# Mutating a minibinder against CbiX

The target is the cobalamin biosynthesis protein CbiX from Pseudomonadota, possibly a single domain of it.

Target sequence: MQSLILFAHGARDPAWAAPFERLRALTRAAMPQASVELAFLELMQPDLPSVVAQQVAAGSQRITVIPVFLGQGGHVRRDLPQLLEQLRQAHPQAEIRTVPAVGEDEAVLQAIAAYCVAAGS

Starting design: SEEKDAIRAEFRKQVGQVRLAYDMYKYGREDGDETMAVAGWILFFVAAGDANYVFRTDIQDDPELYEDLKDLKQEVDDKIADVYEEERKR

Backbone model:
Amino acid sequence: MQSLILFAHGARDPAWAAPFERLRALTRAAMPQASVELAFLELMQPDLPSVVAQQVAAGSQRITVIPVFLGQGGHVRRDLPQLLEQLRQAHPQAEIRTVPAVGEDEAVLQAIAAYCVAAGS
Amino acid sequence: SEEKDAIRAEFRKQVGQVRLAYDMYKYGREDGDETMAVAGWILFFVAAGDANYVFRTDIQDDPELYEDLKDLKQEVDDKIADVYEEERKR
Repeated sequence: MQSLILFAHGARDPAWAAPFERLRALTRAAMPQASVELAFLELMQPDLPSVVAQQVAAGSQRITVIPVFLGQGGHVRRDLPQLLEQLRQAHPQAEIRTVPAVGEDEAVLQAIAAYCVAAGS
Repeated sequence: SEEKDAIRAEFRKQVGQVRLAYDMYKYGREDGDETMAVAGWILFFVAAGDANYVFRTDIQDDPELYEDLKDLKQEVDDKIADVYEEERKR
């Protein structure tokens, strides 16, 4: 079983989660064979370790952490690899990997550029 | 300092991203373009999350940076509240 974990910033207001839940729903519709879940870096549950543990317990053998950020500042760039290494050590039977942040993806950049062109900038 | 100037520059860039996504969202909703509105909505909170994280970790506890950047943070918070209200009406 494959898991995708959409990993995002959180906030105290529970309403914060709704757009990320929409993103999860869109991703689930496009990949119905994968388990697609949310995790938050800060201020909201569930956190990344909890979601990884849940997915491994459910039988996931391949977990891809997708950073839903436009950029990765120095703290995130340094700290996320350390967190992933800890999770790999805790769950040696699962392959835990990451991909570039959403804002670094070419298709996402092209969609943003299309908006700028359409708006007449 | 050079370090503080880098933080100012990064946060100002993040607020620019928030503004862009907000405008995309508002235009999509105004025009009835569901695809544009949903994309803008998701991007807005992604951008706001980036900005809020940097503000909380690097800015809010430094008096000089806070005084320089607090009005931009307020703009982000005002836009978040507006987007919450817009979506609640739907």

All structures and binding effects described here come from a prediction model, with no measurement at the bench.

The starting design is a 90-residue helical minibinder that meets the target mostly through helix 2. Along that helix, Trp41, Ile42, Phe45 and Ala48 lie against the target helix spanning Ala15 to Leu23, while the binder's Leu43, Val46 and Asp50 meet the target loop from Val68 to Gly71. Farther on, binder Tyr53 rests among target His9, Leu41, Glu42 and Val76. Helix 1 reaches target Leu70 and Tyr115, and helix 3 places Tyr84 beside target Trp16.

## 1. Phenylalanine 45 to methionine

Binder Phe45 sits against target Trp16, Pro19 and Phe20. Replacing it with methionine is predicted to be harmful, so the starting design stays. Methionine reaches the same residues, and binder Val38 gains contact with target Arg22. A flexible chain probably fits this ring-lined surface less well than a flat phenyl ring.

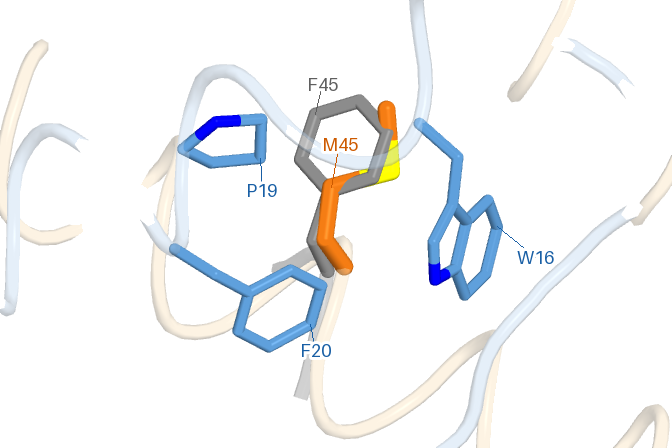
Phenylalanine 45 to methionine, with the old side chain in gray, the new one in orange, and target Trp16, Pro19 and Phe20 in blue. Throughout, dashed lines are the polar contacts of just the one model drawn; only those that persist from model to model count as bonds in the text.

## 2. Valine 46 to isoleucine

Binder Val46 occupies a hydrophobic patch formed by target Phe20, Val68, Phe69 and Leu70. With isoleucine, predicted binding is unchanged, and valine is retained. The contacts are the same, suggesting that the extra carbon fits but adds little.

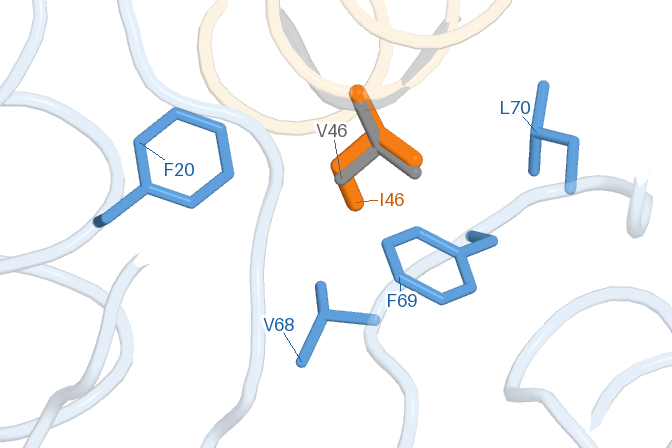
Valine 46 to isoleucine, with target Phe20, Val68, Phe69 and Leu70.

## 3. Phenylalanine 45 to tryptophan

This mutant puts a larger ring where Phe45 meets target Trp16, Pro19 and Phe20. Predicted binding is reduced, and the mutation is dropped. Tryptophan keeps those partners, but binder Ile42 loses target Pro19, while binder Tyr27 and Leu43 pick up target Ala118 and Ile112, respectively. The added bulk may disturb the neighboring packing.

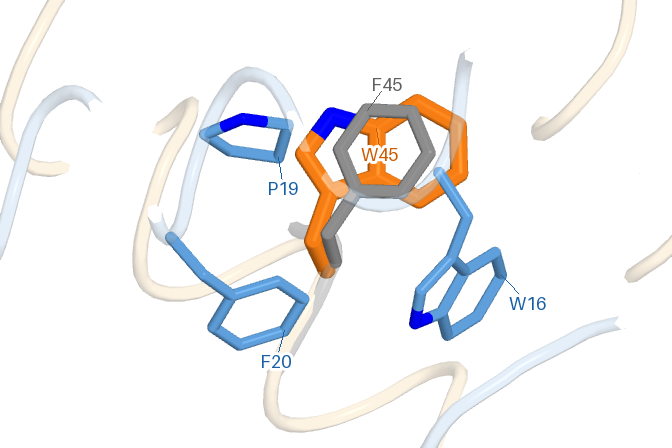
Phenylalanine 45 to tryptophan, beside target Trp16, Pro19 and Phe20.

## 4. Leucine 20 to methionine and tyrosine 84 to tryptophan

Binder Leu20 has no stable target partner, whereas Tyr84 touches target Asp13, Ala15 and Trp16. The pair is predicted to be harmless but is not adopted. Met20 makes no lasting contact, Trp84 keeps only Ala15 and Trp16, and binder Ala48 loses target Trp16. Another aromatic residue seems acceptable at position 84, at least in this combination.

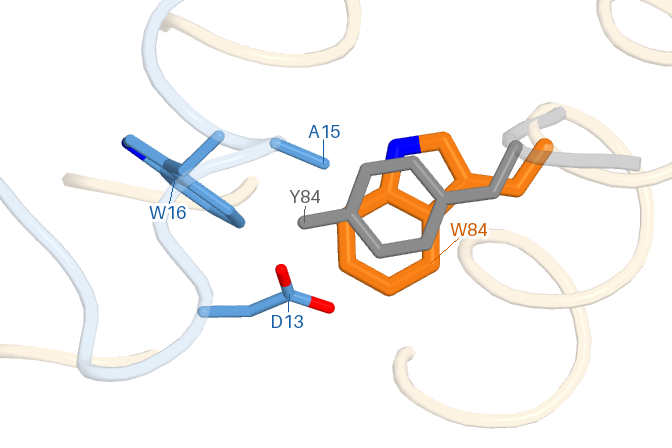
Tyrosine 84 to tryptophan, with target Asp13, Ala15 and Trp16.

## 5. Leucine 20 to valine

Here binder Leu20, still without a steady partner, is shortened. Predicted binding is unchanged, so leucine stays. Valine does not engage the target either, and a new contact between binder Leu43 and target Ile112 brings no evident benefit.

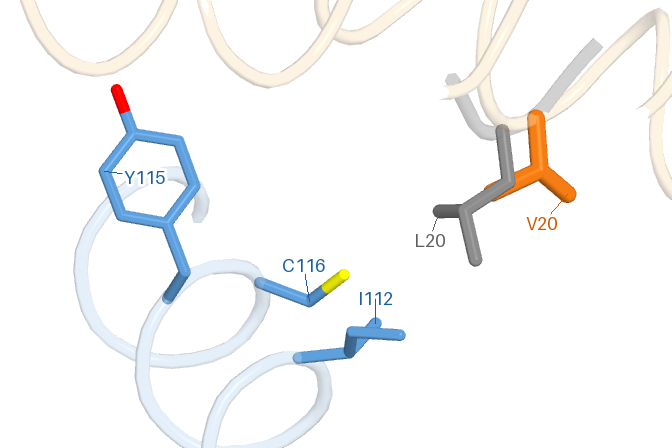
Leucine 20 to valine, near target Ile112, Tyr115 and Cys116.

## 6. Alanine 6 to arginine and glutamate 30 to arginine

Both residues lie in binder helix 1, and neither consistently touches the target. Together the mutations are predicted to be helpful, making this mutant the best design so far.

Neither arginine forms a stable contact, but binder Tyr27 now lies against target Ala118 and Ala119 and hydrogen-bonds to the Ala118 backbone. The change in charge may alter how helix 1 settles, though the effect cannot be assigned to either mutation alone.

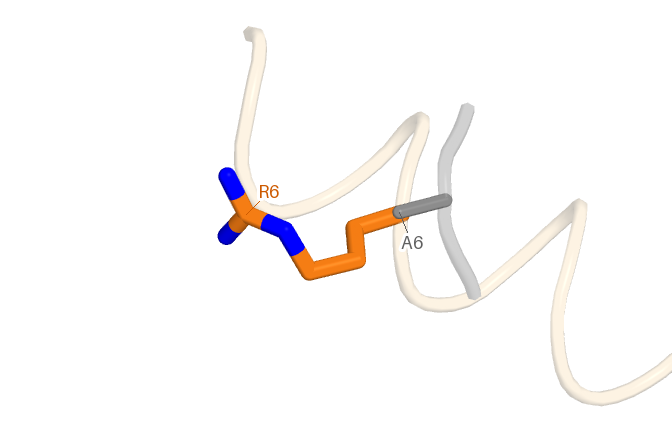
Alanine 6 to arginine, with no target residue near enough to show.

## 7. Aspartate 23 to asparagine

Binder Asp23 only grazes target Tyr115. Removing its charge is predicted to be harmless, and the best design so far stands. Asn23 has no regular partner, and binder Tyr27 loses target Tyr115 and Ala118, hydrogen bond included. That bond therefore seems unlikely to explain the previous gain by itself.

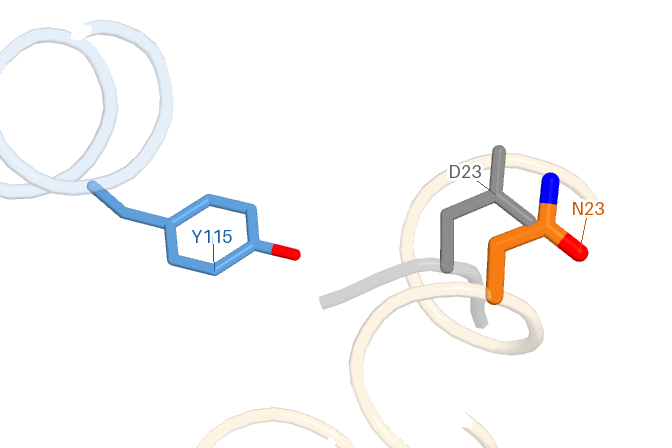
Aspartate 23 to asparagine, beside target Tyr115.

## 8. Aspartate 50 to glutamate and asparagine 52 to aspartate

Binder Asp50 touches target Phe69 and hydrogen-bonds to the backbone of Leu70 and Gly71, while binder Asn52 brushes target Trp16. The double mutation leaves predicted binding unchanged and is not kept.

Glu50 preserves the hydrogen bonds and adds packing against target His9 and Leu70, and binder Tyr53 reaches target His75. Binder Asp52 and Ala48 are out of steady contact with Trp16. A longer acid can apparently still accept bonds from the loop's backbone amides.

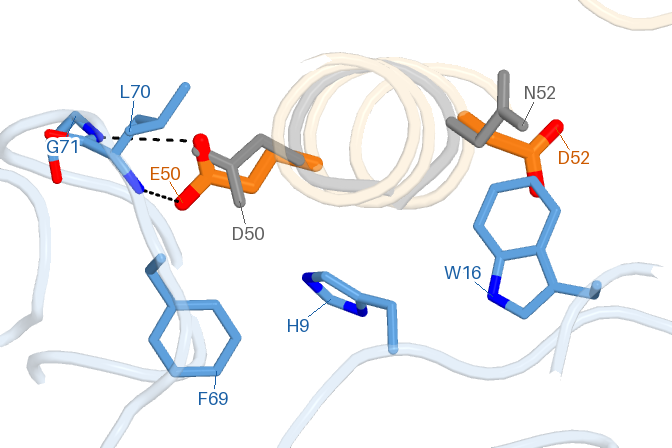
Aspartate 50 to glutamate and asparagine 52 to aspartate, with target His9, Trp16, Phe69, Leu70 and Gly71.

## 9. Leucine 43 to valine and tyrosine 84 to glycine

In the best design so far, Leu43 contacts target Ile112, and Tyr84 covers target Asp13, Ala15 and Trp16. Shrinking both reduces predicted binding, and neither mutation is kept.

Val43 just skims target Leu70, and Gly84 has no side chain to offer. Binder Ile80 gains target Trp16, but binder Leu20, Met24 and Tyr27 all lose target Tyr115. Lost packing is the likely cause, with each mutation's share unknown.

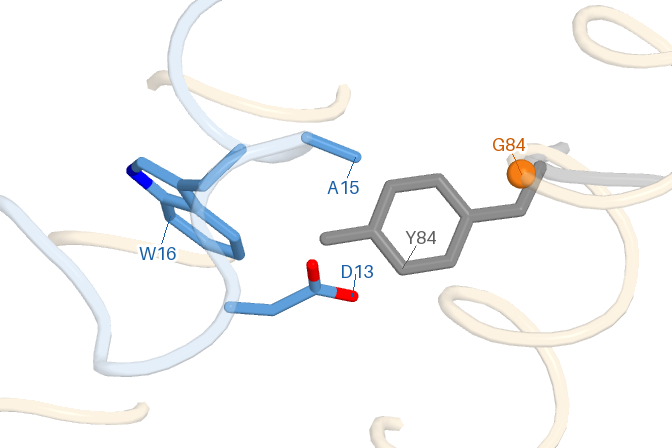
Tyrosine 84 to glycine, with target Asp13, Ala15 and Trp16.

## 10. Tyrosine 84 to asparagine

Now Tyr84 alone changes, at its site against target Asp13, Ala15 and Trp16. The mutation is predicted to be harmful, so tyrosine remains. Asn84 scarcely reaches Asp13, and binder Tyr27 loses target Ala118 and Ala119, although binder Asp50 gains packing against target Leu70. A small polar group probably cannot replace a ring against Trp16.

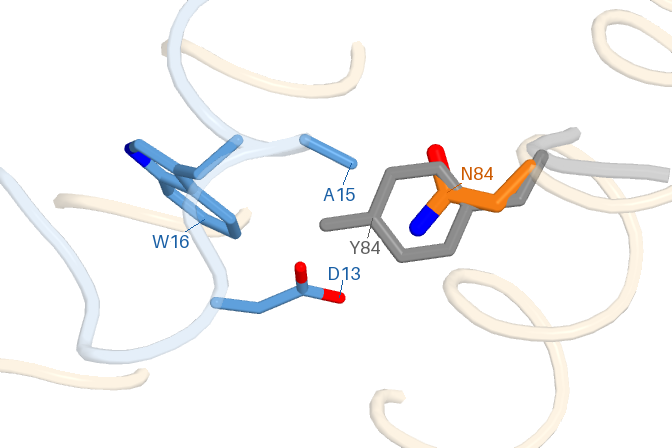
Tyrosine 84 to asparagine, near target Asp13, Ala15 and Trp16.

## 11. Leucine 20 to arginine

In the best design so far, Leu20 leans on target Tyr115. Predicted binding is unchanged with arginine, which is not carried forward. Arg20 gives up that contact, and binder Tyr27 parts from target Tyr115 and Ala118. This edge of the interface appears forgiving.

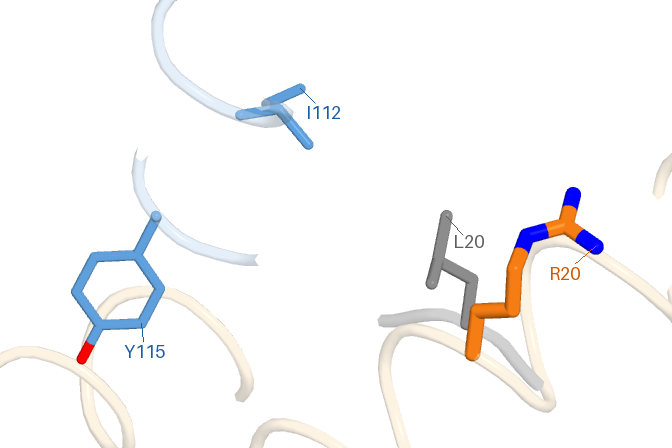
Leucine 20 to arginine, with target Ile112 and Tyr115.

## 12. Alanine 47 to isoleucine

Binder Ala47, in helix 2, makes only glancing contact with target Leu70. Isoleucine here is predicted to be harmful and is set aside. It does pack against Leu70, but binder Leu20 loses target Tyr115 and binder Tyr27 loses target Ala118. Since similar losses are tolerated in mutant 11, crowding by the branched side chain may be the better explanation.

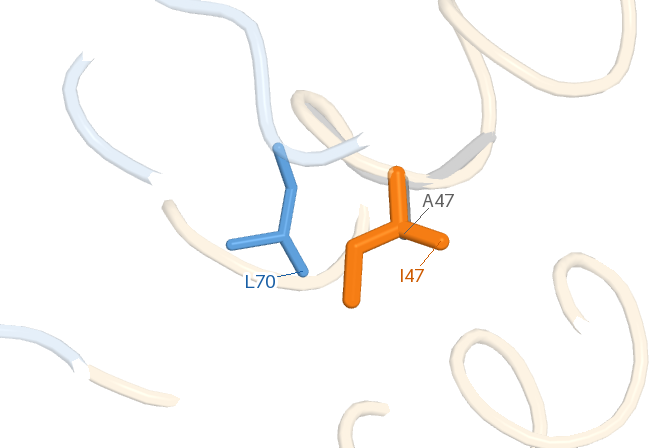
Alanine 47 to isoleucine, beside target Leu70.

## 13. Aspartate 31 to glutamine

Binder Asp31, in helix 1, has no persistent contact with the target. Predicted binding is improved with glutamine, and this becomes the best design so far. Gln31 also lacks a partner, while binder Leu20 gains target Ile112. The contacts explain little, but glutamine favors helices more than aspartate does and may steady this one.

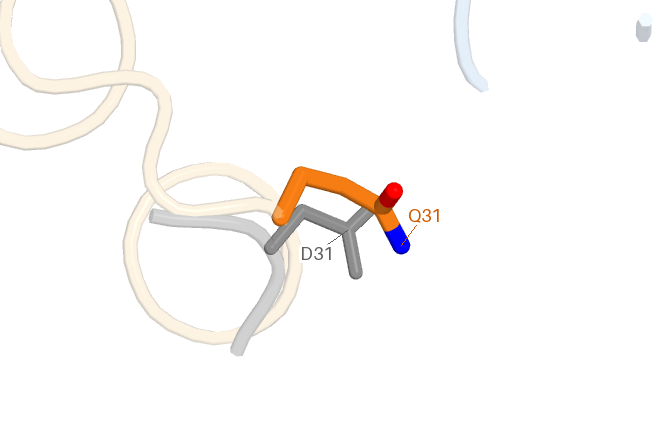
Aspartate 31 to glutamine, with no target residue close enough to draw.

## 14. Phenylalanine 45 to tryptophan

The mutation from mutant 3 is applied to the updated design, where Phe45 still meets target Trp16, Pro19 and Phe20. Predicted binding is greatly reduced, and phenylalanine stays. Trp45 holds the same partners, but binder Ile42 again loses target Pro19, and binder Tyr84 now loses target Asp13 and Trp16. The larger ring plausibly props its neighbors away from the target helix.

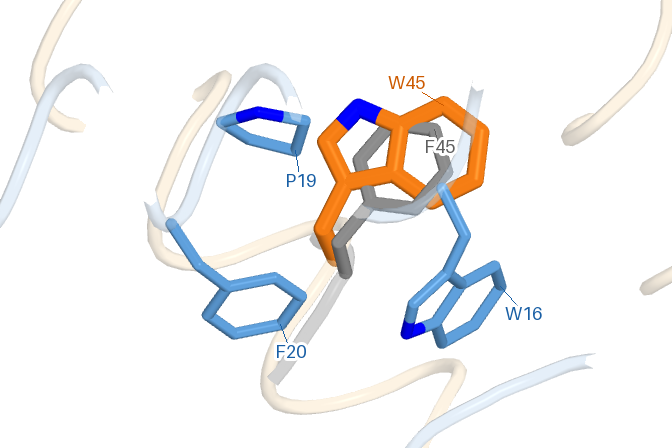
Phenylalanine 45 to tryptophan, with target Trp16, Pro19 and Phe20.

## 15. Alanine 21 to leucine

Binder Ala21, in helix 1, makes no sustained target contact. Leucine is predicted to be helpful and joins the best design so far. Leu21 reaches target Ile112, as binder Met24 now does too. Binder Leu43 also gains target Val108, and binder Ala47 settles against target Leu70. The longer nonpolar side chain probably fills a gap beside a hydrophobic face of the target.

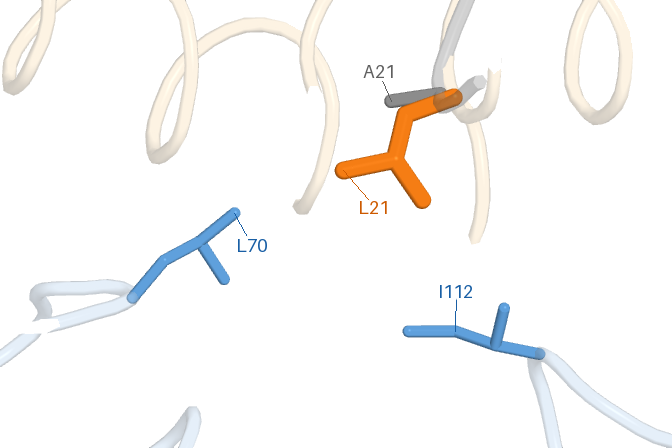
Alanine 21 to leucine, with target Leu70 and Ile112.

## 16. Aspartate 50 to phenylalanine

Binder Asp50 lies against target Phe69 and Leu70 and hydrogen-bonds to the backbone of Leu70 and Gly71. With phenylalanine, predicted binding is reduced, so aspartate is retained. The ring touches target His9, Gly71 and Gly73 but cannot form those bonds. Binder Gln17 and Ala47 also lose target Leu70, and binder Ala48 loses target Trp16. The loop backbone seems to need a polar partner.

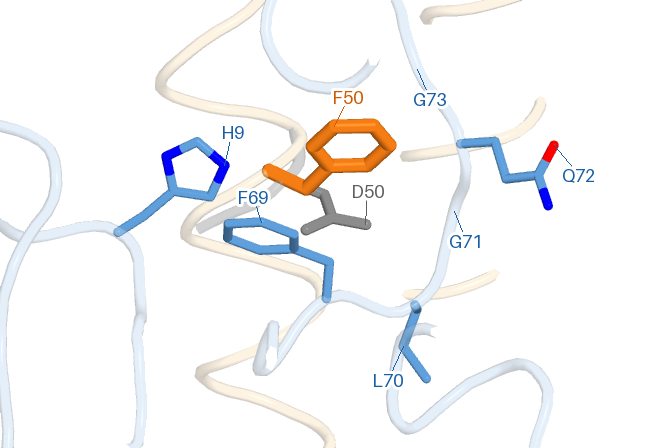
Aspartate 50 to phenylalanine, with target His9 and the loop from Phe69 to Gly73.

## The final design

The best design overall is mutant 15, which carries alanine 6 to arginine, alanine 21 to leucine, glutamate 30 to arginine and aspartate 31 to glutamine. Its predicted binding is greatly improved over the start, and its interface is modelled with confidence.

Final sequence: SEEKDRIRAEFRKQVGQVRLLYDMYKYGRRQGDETMAVAGWILFFVAAGDANYVFRTDIQDDPELYEDLKDLKQEVDDKIADVYEEERKR

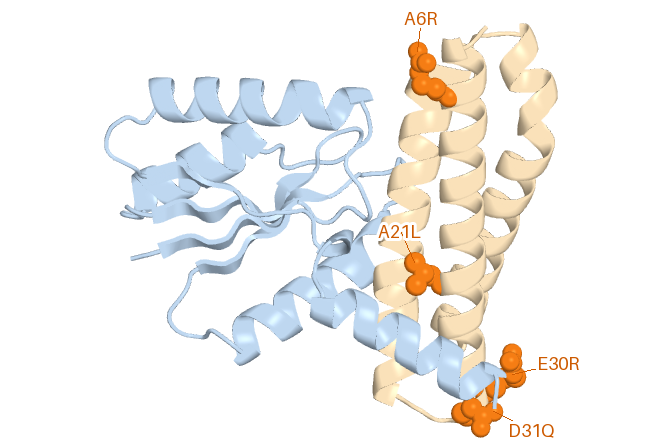
The final complex, with the target in pale blue, the binder in pale orange and side chains that differ from the start as orange spheres.

## What this target wants from a binder

The predictions favor a closely fitted hydrophobic face on binder helix 2: phenylalanine at 45 against target Trp16, Pro19 and Phe20, valine or isoleucine at 46, and a small residue at 47. They also favor an acid at binder position 50, bonding to the backbone of target Leu70 and Gly71, and an aromatic ring at binder position 84 against target Trp16. Binder Trp41 and Tyr53 extend the final interface, as does a salt bridge from binder Arg56 to target Glu42, but these positions are untested.

In helix 1, the predictions favor leucine at 21, reaching target Ile112. Glutamine at 31 and the arginine pair at 6 and 30 appear to help indirectly, while positions 20 and 23 tolerate the substitutions tried.

The changes to avoid, by these predictions, are methionine or tryptophan at 45, a bulky branched residue at 47, a nonpolar ring at 50 and loss of the ring at 84. Keeping or adding contacts is no guarantee of better predicted binding, so each side chain is best judged together with its effect on its neighbors.